# Mutating a minibinder against an Inovirus Gp2 family protein

The starting design is a 63-residue minibinder with a helical body and an acidic tail, set against an Inovirus Gp2 family protein from Alteromonadales.

Target: MYLTHQRIFEYSGQLWLINSRKSGCYTPMLKTMIEQVLVMLTYYKRVTLIRFDLHQPTNTATSKRITQFNRRFKQKLIARYGVNKVGFCWCREQEKAKAQHYHFVVMLDGRTVQASWGIGLLVNEVWQQMGGTYWLPKRHYNLVRGELNELSKAIYRVSYLAKGRGKGYRPAQSKDYGTSRLKPNVTNYPHFK

Starting design: ESIKEALKSSPAKNLLIAAKQMGLDVDDPDFDVDKFLDRLEREYLRDDDDFDDDDWDDDYRRR

Structure prediction before any mutation:
């Protein structure tokens, strides 16, 4: 994957500050992750974006656990909150002396979910049942279509998931990240003039 | 020396709005893009309690 060390990343006609210091950010990951944030705002005027980390007790060769988590978590979100569109981004990361962990971002209809507490309880329930540990949500962002300030903060936060450090580069390790594949409602796609 | 170049590829001006809200003029010959971006990063990270290994490696050098 192409790695940029530029502090500014242009996407969808807008410059975004990204967290590329030191290790840089993979541009394919930036593109897909930023697109899913923007796409969520095409479906909902208000979007709640929640960041959390998921810890596992042992390193694994594949990301099957996060894929299973995401499937179960989405099902529980639909059942508990009646949400229609669920946006997400995740990446797997391994630090030097630490076990592998996942950075996860979920994006939900902001009229249905306004804060991270109830979501954090659900994350903990699903992840714990799978033998994982849980680290509570760090911050959430309440995005509003057409408002750039909170969106810019959220995109900077999401860009951390695209950093080059802690991720292996190989075709087989292309599963070190994943995103929702929602298509935009093109009539509401953001145009930043 | 690259202040105008850093901003002239921007088809949208959200960073210019942020600079204006900070009281900065991007057309000022003394405008420092890196200093502006550092200040913006600090603003974005103000309430964030996340642990960032890249940033931690810089801070690993203890006196």
């Amino acid at each position: 994957m192409y790695l940029t060390h530029q502090r500014i990343f242009e996407y969808s006609g807008q410059l975004w500050l990204i967290n590329s210091r030191k290790s840089g950010c993979y541009t394919p990951m930036l593109k897909t992750m930023i697109e899913q944030v923007l796409v969520m705002l095409t479906y909902y005027k208000r979007v709640t974006l929640i960041r959390f980390d998921l810890h596992q007790p042992t390193n694994t060769a594949t990301s099957k656990r996060i894929t299973q988590f995401n499937r179960r978590f989405k099902q529980k979100l639909i059942a508990r909150y009646g949400v229609n569109k669920v946006g997400f981004c995740w990446c797997r990361e391994q630090e030097k002396a630490k076990a592998q962990h996942y950075h996860f971002v979920v994006m939900l209809d902001g009229r249905t979910v306004q804060a991270s507490w109830g979501i954090g309880l659900l994350v903990n329930e699903v992840w714990q049942q799978m033998g994982g540990t849980y680290w509570l949500p760090k911050r959430h962002y309440n995005l509003v279509r057409g408002e750039l300030n909170e969106l810019s903060k959220a995109i900077y936060r999401v860009s951390y998931l695209a950093k080059g450090r802690g991720k292996g580069y190989r075709p087989a390790q292309s599963k070190d990240y994943g995103t929702s594949r929602l298509k935009p409602n093109v009539t509401n796609y953001p145009h930043f003039k | 020396e690259s202040i105008k170049e850093a901003l002239k590829s921007s088809p949208a001006k959200n960073l210019l709005i942020a600079a204006k809200q900070m009281g900065l003029d991007v057309d000022d010959p003394d405008f420092d893009v890196d200093k502006f971006l550092d200040r913006l990063e600090r603003e974005y990270l103000r309430d964030d309690d996340d642990f960032d290994d890249d940033d931690w490696d810089d801070d690993y050098r203890r006196r």

Most contact comes from the binder's third helix, whose L37, L40, Y44 and L45 cover a target patch that includes I8, L17 and Y156. The helix's D34, D38 and E41 form salt bridges with target R7, and E41 also pairs with R21. Nearby, binder N14 hydrogen-bonds to target Q14 and the backbone of L15, while binder D48 pairs with target R157.

All structures and effects on binding here are computed, reflecting how a model judges the interface, and none is measured. Each variant is built on the current lead, initially the starting design, and compared with it.

## L45F + D53T

Binder L45 rests against target Y156, and tail residue D53 grazes target K98 and Y160. What happens with an aromatic ring at 45 and a neutral threonine at 53?

Prediction: The variant ranks lower. F45 still meets Y156 and T53 brushes Y160, but the binder moves, losing its L37 contact with target L17 and its D48 bridge to target R157. The bulkier ring may unseat the helix, though either mutation could be responsible.

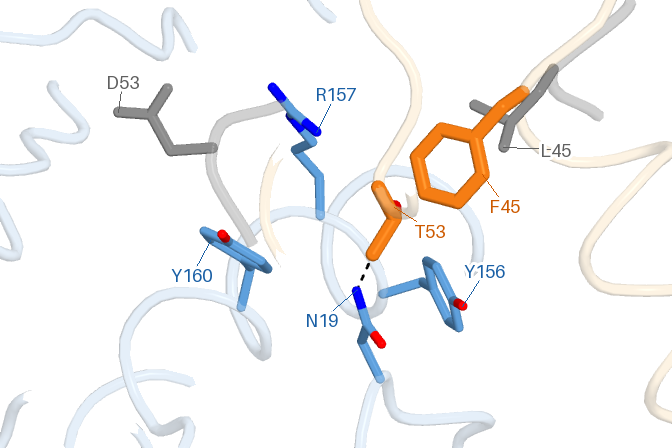
L45F + D53T near target Y156, R157 and Y160, with old side chains in gray, new ones in orange and target residues in blue. Only one of the repeated predictions is pictured each time, with dashes for its possible hydrogen bonds; a bond that most other predictions lack is treated as absent in the text.

## L40H + D49E

Binder L40 lies against target L17, while D49 skims target K138. How do a polar ring and a longer acid fare?

Prediction: This pair underperforms in silico. H40 still reaches L17, but E49 has no lasting partner, and the repositioned binder's L37 leaves L17. Histidine is plausibly a poorer neighbor for a hydrophobic leucine, although its effect is not isolated.

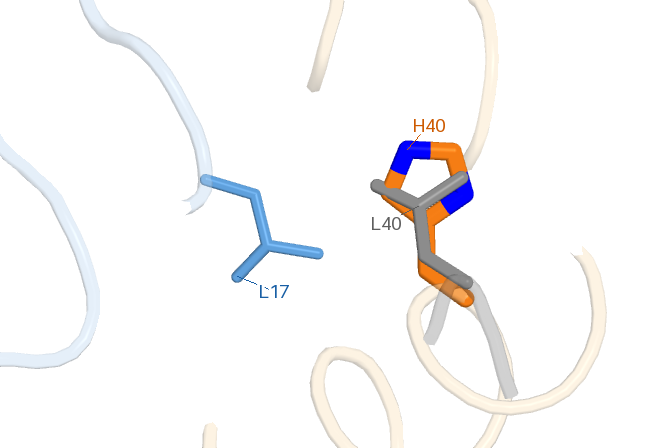
L40H beside target L17.

## D55A

Binder D55, in the tail, has no consistent target contact. Does removing its charge matter?

Prediction: The ranking is essentially unchanged, and the lead stays. A55 also finds no partner. The binder resettles with D53 and D54 hydrogen-bonding to target Y160, so new tail contacts need not bring a gain.

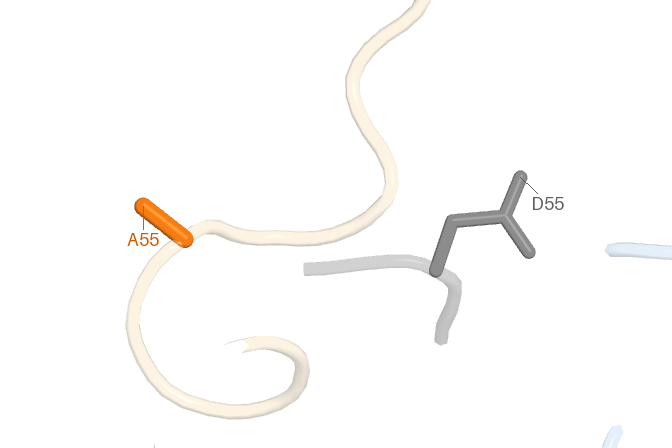
D55A, with no target residue close enough to draw.

## E43S + Y60F

Binder E43 only brushes target K153, and Y60 has no regular partner. What follows from shrinking the first and removing the second's hydroxyl?

Prediction: The variant ties with the lead and is set aside. S43 still skims K153, and F60 stays unengaged. Binder D34 loses its bridge to target R7, and E41 its contact with target L17, at no evident net cost.

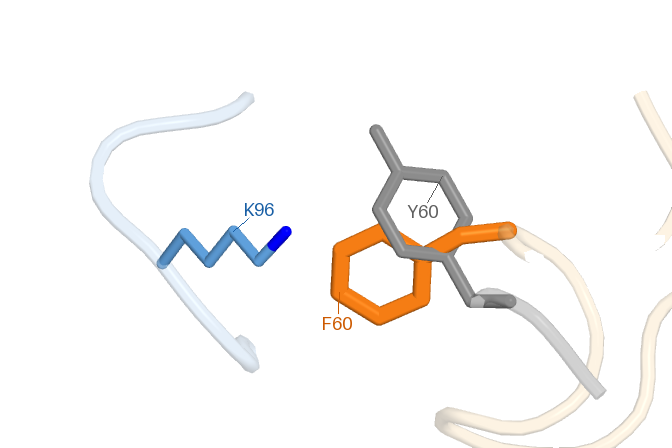
Y60F near target K96.

## L15Q + D38P

Binder L15, in the second helix, lightly touches target I8 and L15, while binder D38 bridges to target R7. What do glutamine and proline do here?

Prediction: The variant ranks far lower, and the model cannot place it reliably. Proline removes the acid and tends to disrupt helices, while glutamine brings polarity to a hydrophobic spot. Either could explain the drop.

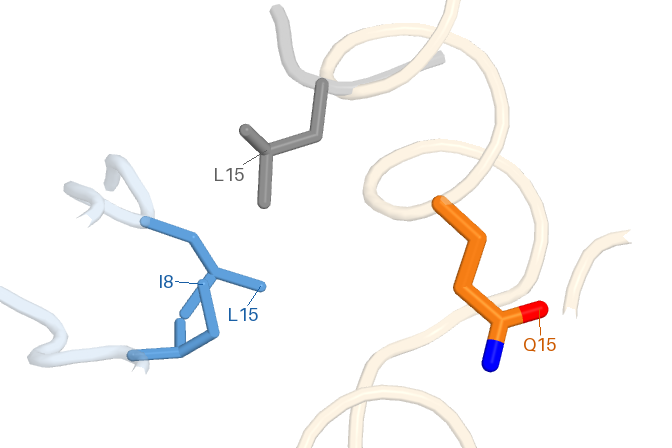
L15Q laid onto the earlier design's pose, beside target I8 and L15.

## D54E

Binder D54 sits at the edge of target R165's reach. Does a longer acid change anything?

Prediction: It performs about the same in silico, so D54 stays. E54 forms no persistent contact, perhaps because a flexible tail does not hold it near a partner.

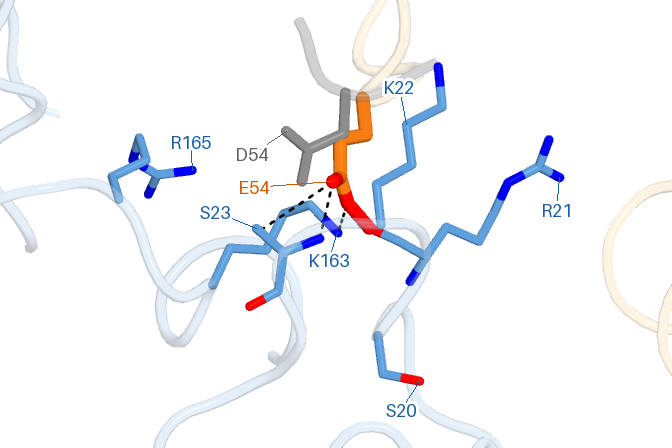
D54E near target R21, K22, K163 and R165.

## L40F

Binder L40 leans on target L17. How does a larger hydrophobic side chain compare?

Prediction: Phenylalanine ranks lower, with no dependable placement for the binder. Together with the histidine variant, this suggests that the space suits a branched aliphatic chain better than a flat ring.

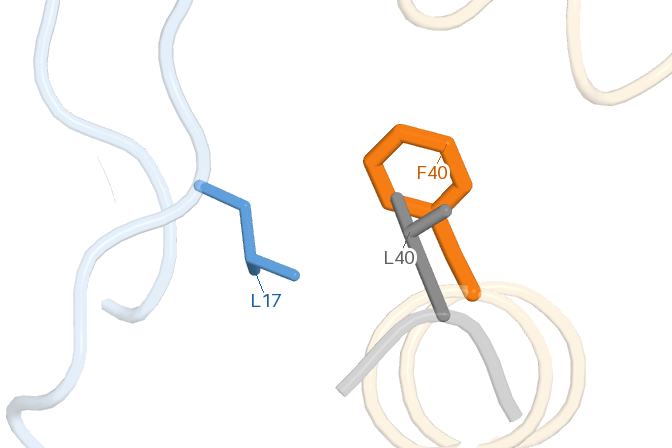
L40F next to target L17.

## E43S

Binder E43 makes only glancing contact with target K153. What does serine do on its own?

Prediction: The ranking holds level, and the lead is unchanged. S43 has no stable partner. As the binder readjusts, D34 lets go of target R7 and the backbone of binder L37 hydrogen-bonds to it instead. Neither E43 nor the D34 bridge appears essential.

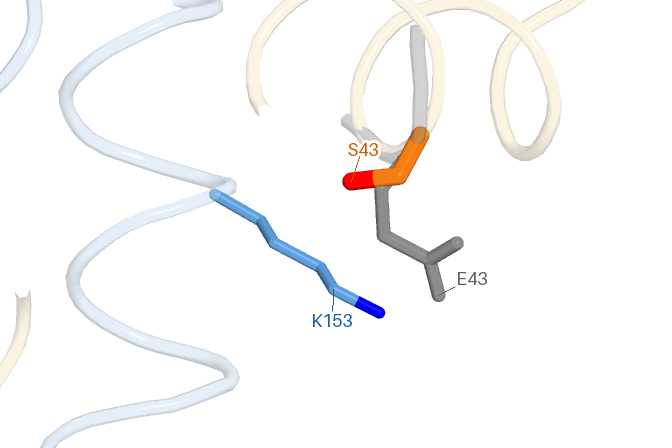
E43S beside target K153.

## Y44E

Binder Y44 nestles among target L17, S152, K153 and Y156. What happens when an acid takes its place near that lysine?

Prediction: The variant underperforms by a wide margin in silico, and its position on the target becomes uncertain. Glutamate probably cannot replace the ring's broad packing surface, and it would be costly to bury against L17.

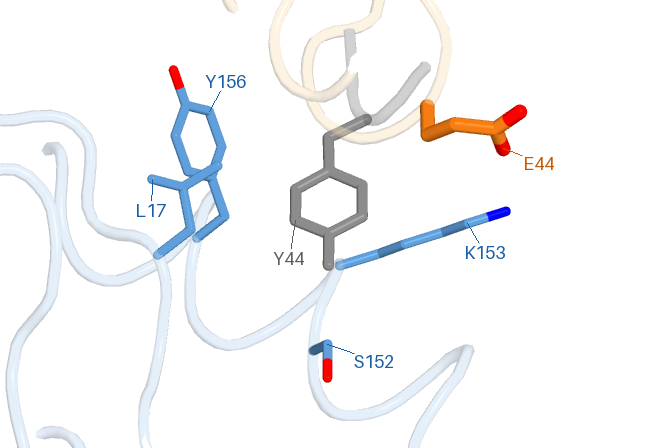
Y44E among target L17, S152, K153 and Y156.

## Y44W + D54P

Binder Y44 fills that same site, and D54 grazes target R165. How do a larger ring and a tail proline fare?

Prediction: They rank about even with the lead and are not kept. W44 preserves tyrosine's contacts, while P54 stays clear of the target. Set beside Y44E, this suggests that an aromatic surface matters more than tyrosine's hydroxyl.

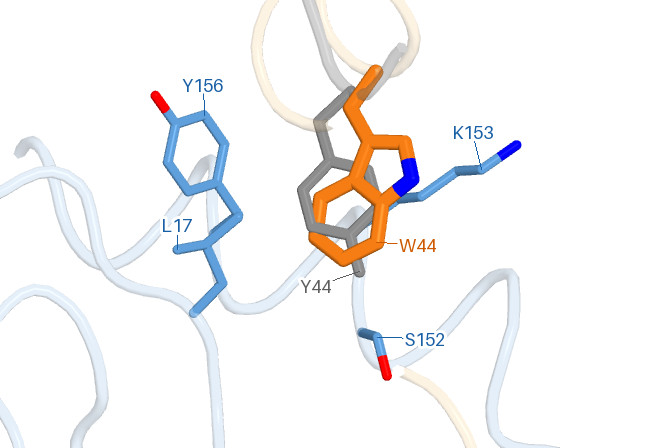
Y44W among target L17, S152, K153 and Y156.

## L45F + D55N

Binder L45 touches target Y156, and D55 is unpartnered. What does phenylalanine do when paired with a different tail mutation?

Prediction: This combination ranks lower. F45 spreads across target L17, S152, K153 and Y156, while binder Y44 loses L17 and S152, and binder L37 also leaves L17. N55 remains free. Apparent competition with Y44 makes F45 the likelier cause, especially as D55A is neutral, but L45F is never tried alone.

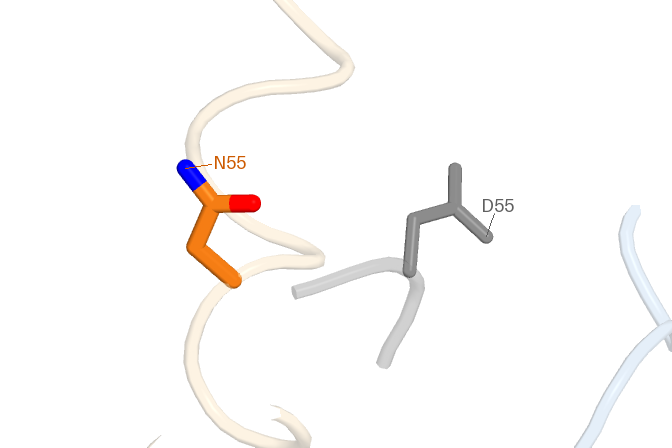
D55N, with no target residue near enough to show.

## P11K

Binder P11, in the loop before the second helix, just reaches target G13 and Q14. What does a flexible, positive residue do there?

Prediction: P11K outperforms the starting design in silico and becomes the current lead. In a shifted arrangement, K11 forms a salt bridge with target E10, lies against G13, hydrogen-bonds to Q14 and pairs backbone to backbone with target L15. Lysine offers both a complementary charge and the backbone NH that proline lacks, which likely helps the loop join the target's strand. The gain comes despite binder D57 approaching the like-charged target E95.

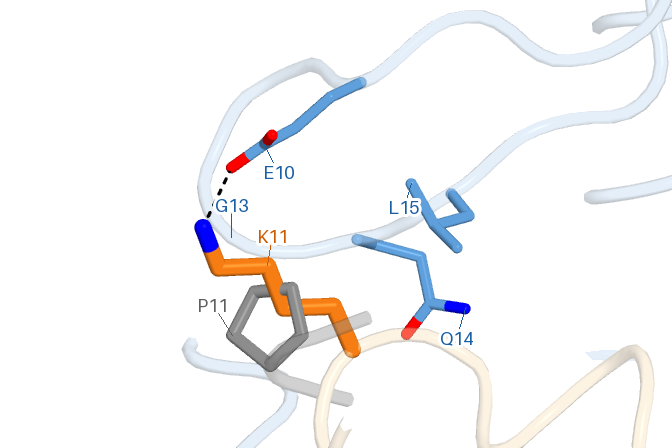
P11K alongside target E10, G13, Q14 and L15.

## L37H

In the P11K lead, binder L37 contacts target R7, I8 and L17. What changes with histidine?

Prediction: The variant falls far lower in the ranking. H37 touches and hydrogen-bonds to R7 but gives up I8 and L17. The binder moves, and its D34 and D38 lose their bridges to R7. A new hydrogen bond seems poor compensation for the lost hydrophobic packing and charge pairing.

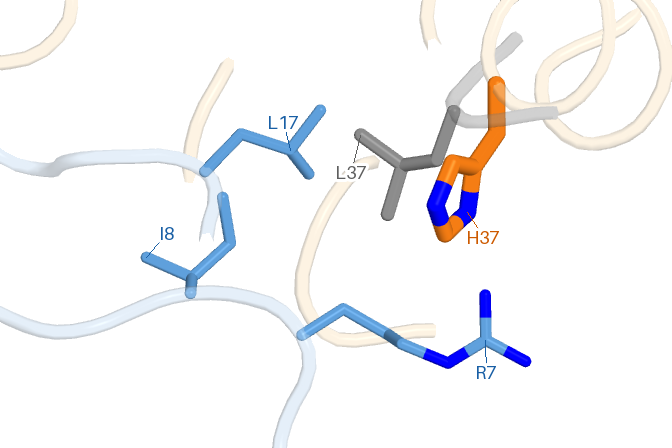
L37H near target R7, I8 and L17.

## K4R

Binder K4, in the first helix, makes no sustained target contact. Does arginine behave differently?

Prediction: There is no meaningful change in rank, so K4 stays. R4 is equally unengaged, as might be expected of a charge-preserving swap away from the interface. The tail rearranges, with binder D48 meeting target R139 and binder D57 leaving target E95.

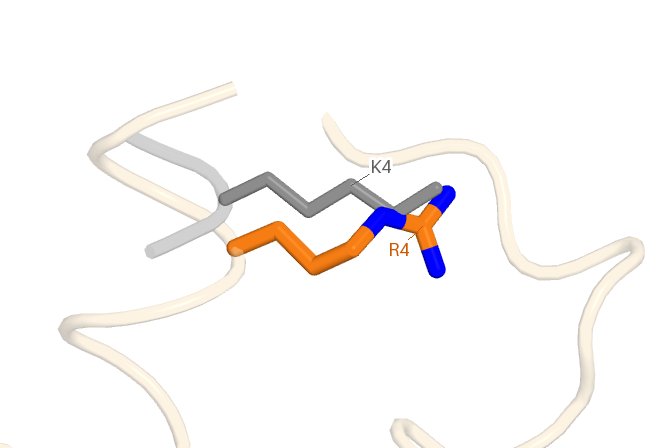
K4R, with no target residue in drawing range.

## L15F + M22F

Binder L15 only skims target I8 and L15, and binder M22 has no steady partner on the target. What does phenylalanine at both positions do?

Prediction: The pair ranks higher and becomes the current lead. F15 settles against target I8, L15, W16 and L17, and as the binder adjusts, its L7 also reaches I8. The ring probably fills space that leucine leaves open. F22 stays off the target but could act through the binder's fold, so the credit cannot be divided.

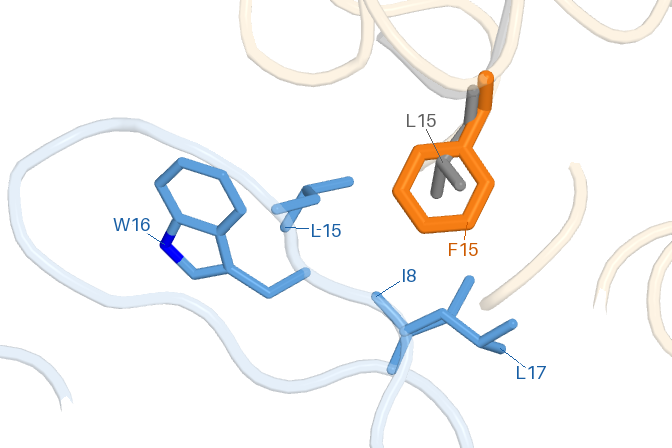
L15F against target I8, L15, W16 and L17.

## The design with P11K + L15F + M22F

This is the best design overall. It ranks far higher than the start, and its interface is predicted with confidence.

Final design: ESIKEALKSSKAKNFLIAAKQFGLDVDDPDFDVDKFLDRLEREYLRDDDDFDDDDWDDDYRRR

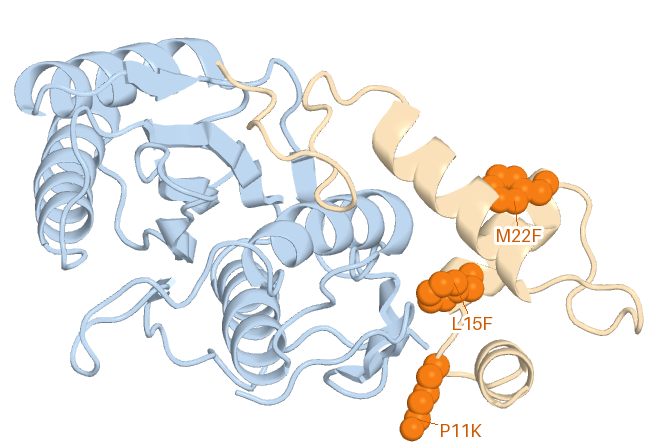
The whole final complex, with the target in pale blue, the binder in pale orange and side chains that differ from the start as orange spheres.

## What this target wants

The predictions favor hydrophobic coverage of target I8, L17 and Y156. On the binder, that means leucines at 37, 40 and 45, tyrosine or tryptophan at 44, and probably phenylalanine at 15, tested only alongside F22.

Around this patch, they favor lysine at binder position 11, where it can pair with target E10 and the backbone of target L15. Binder N14 adds hydrogen bonds, though it is never varied. Binder D38 and E41 complement target R7 and R21, and binder D48 and D50 complement target R157.

The models argue against histidine at binder position 37, an acid at 44 and phenylalanine at 40. Paired mutations also cast doubt on histidine at 40, phenylalanine at 45, glutamine at 15 and proline at 38. Binder positions 4, 43, 54, 55 and 60 appear tolerant, with little predicted gain from the changes tried.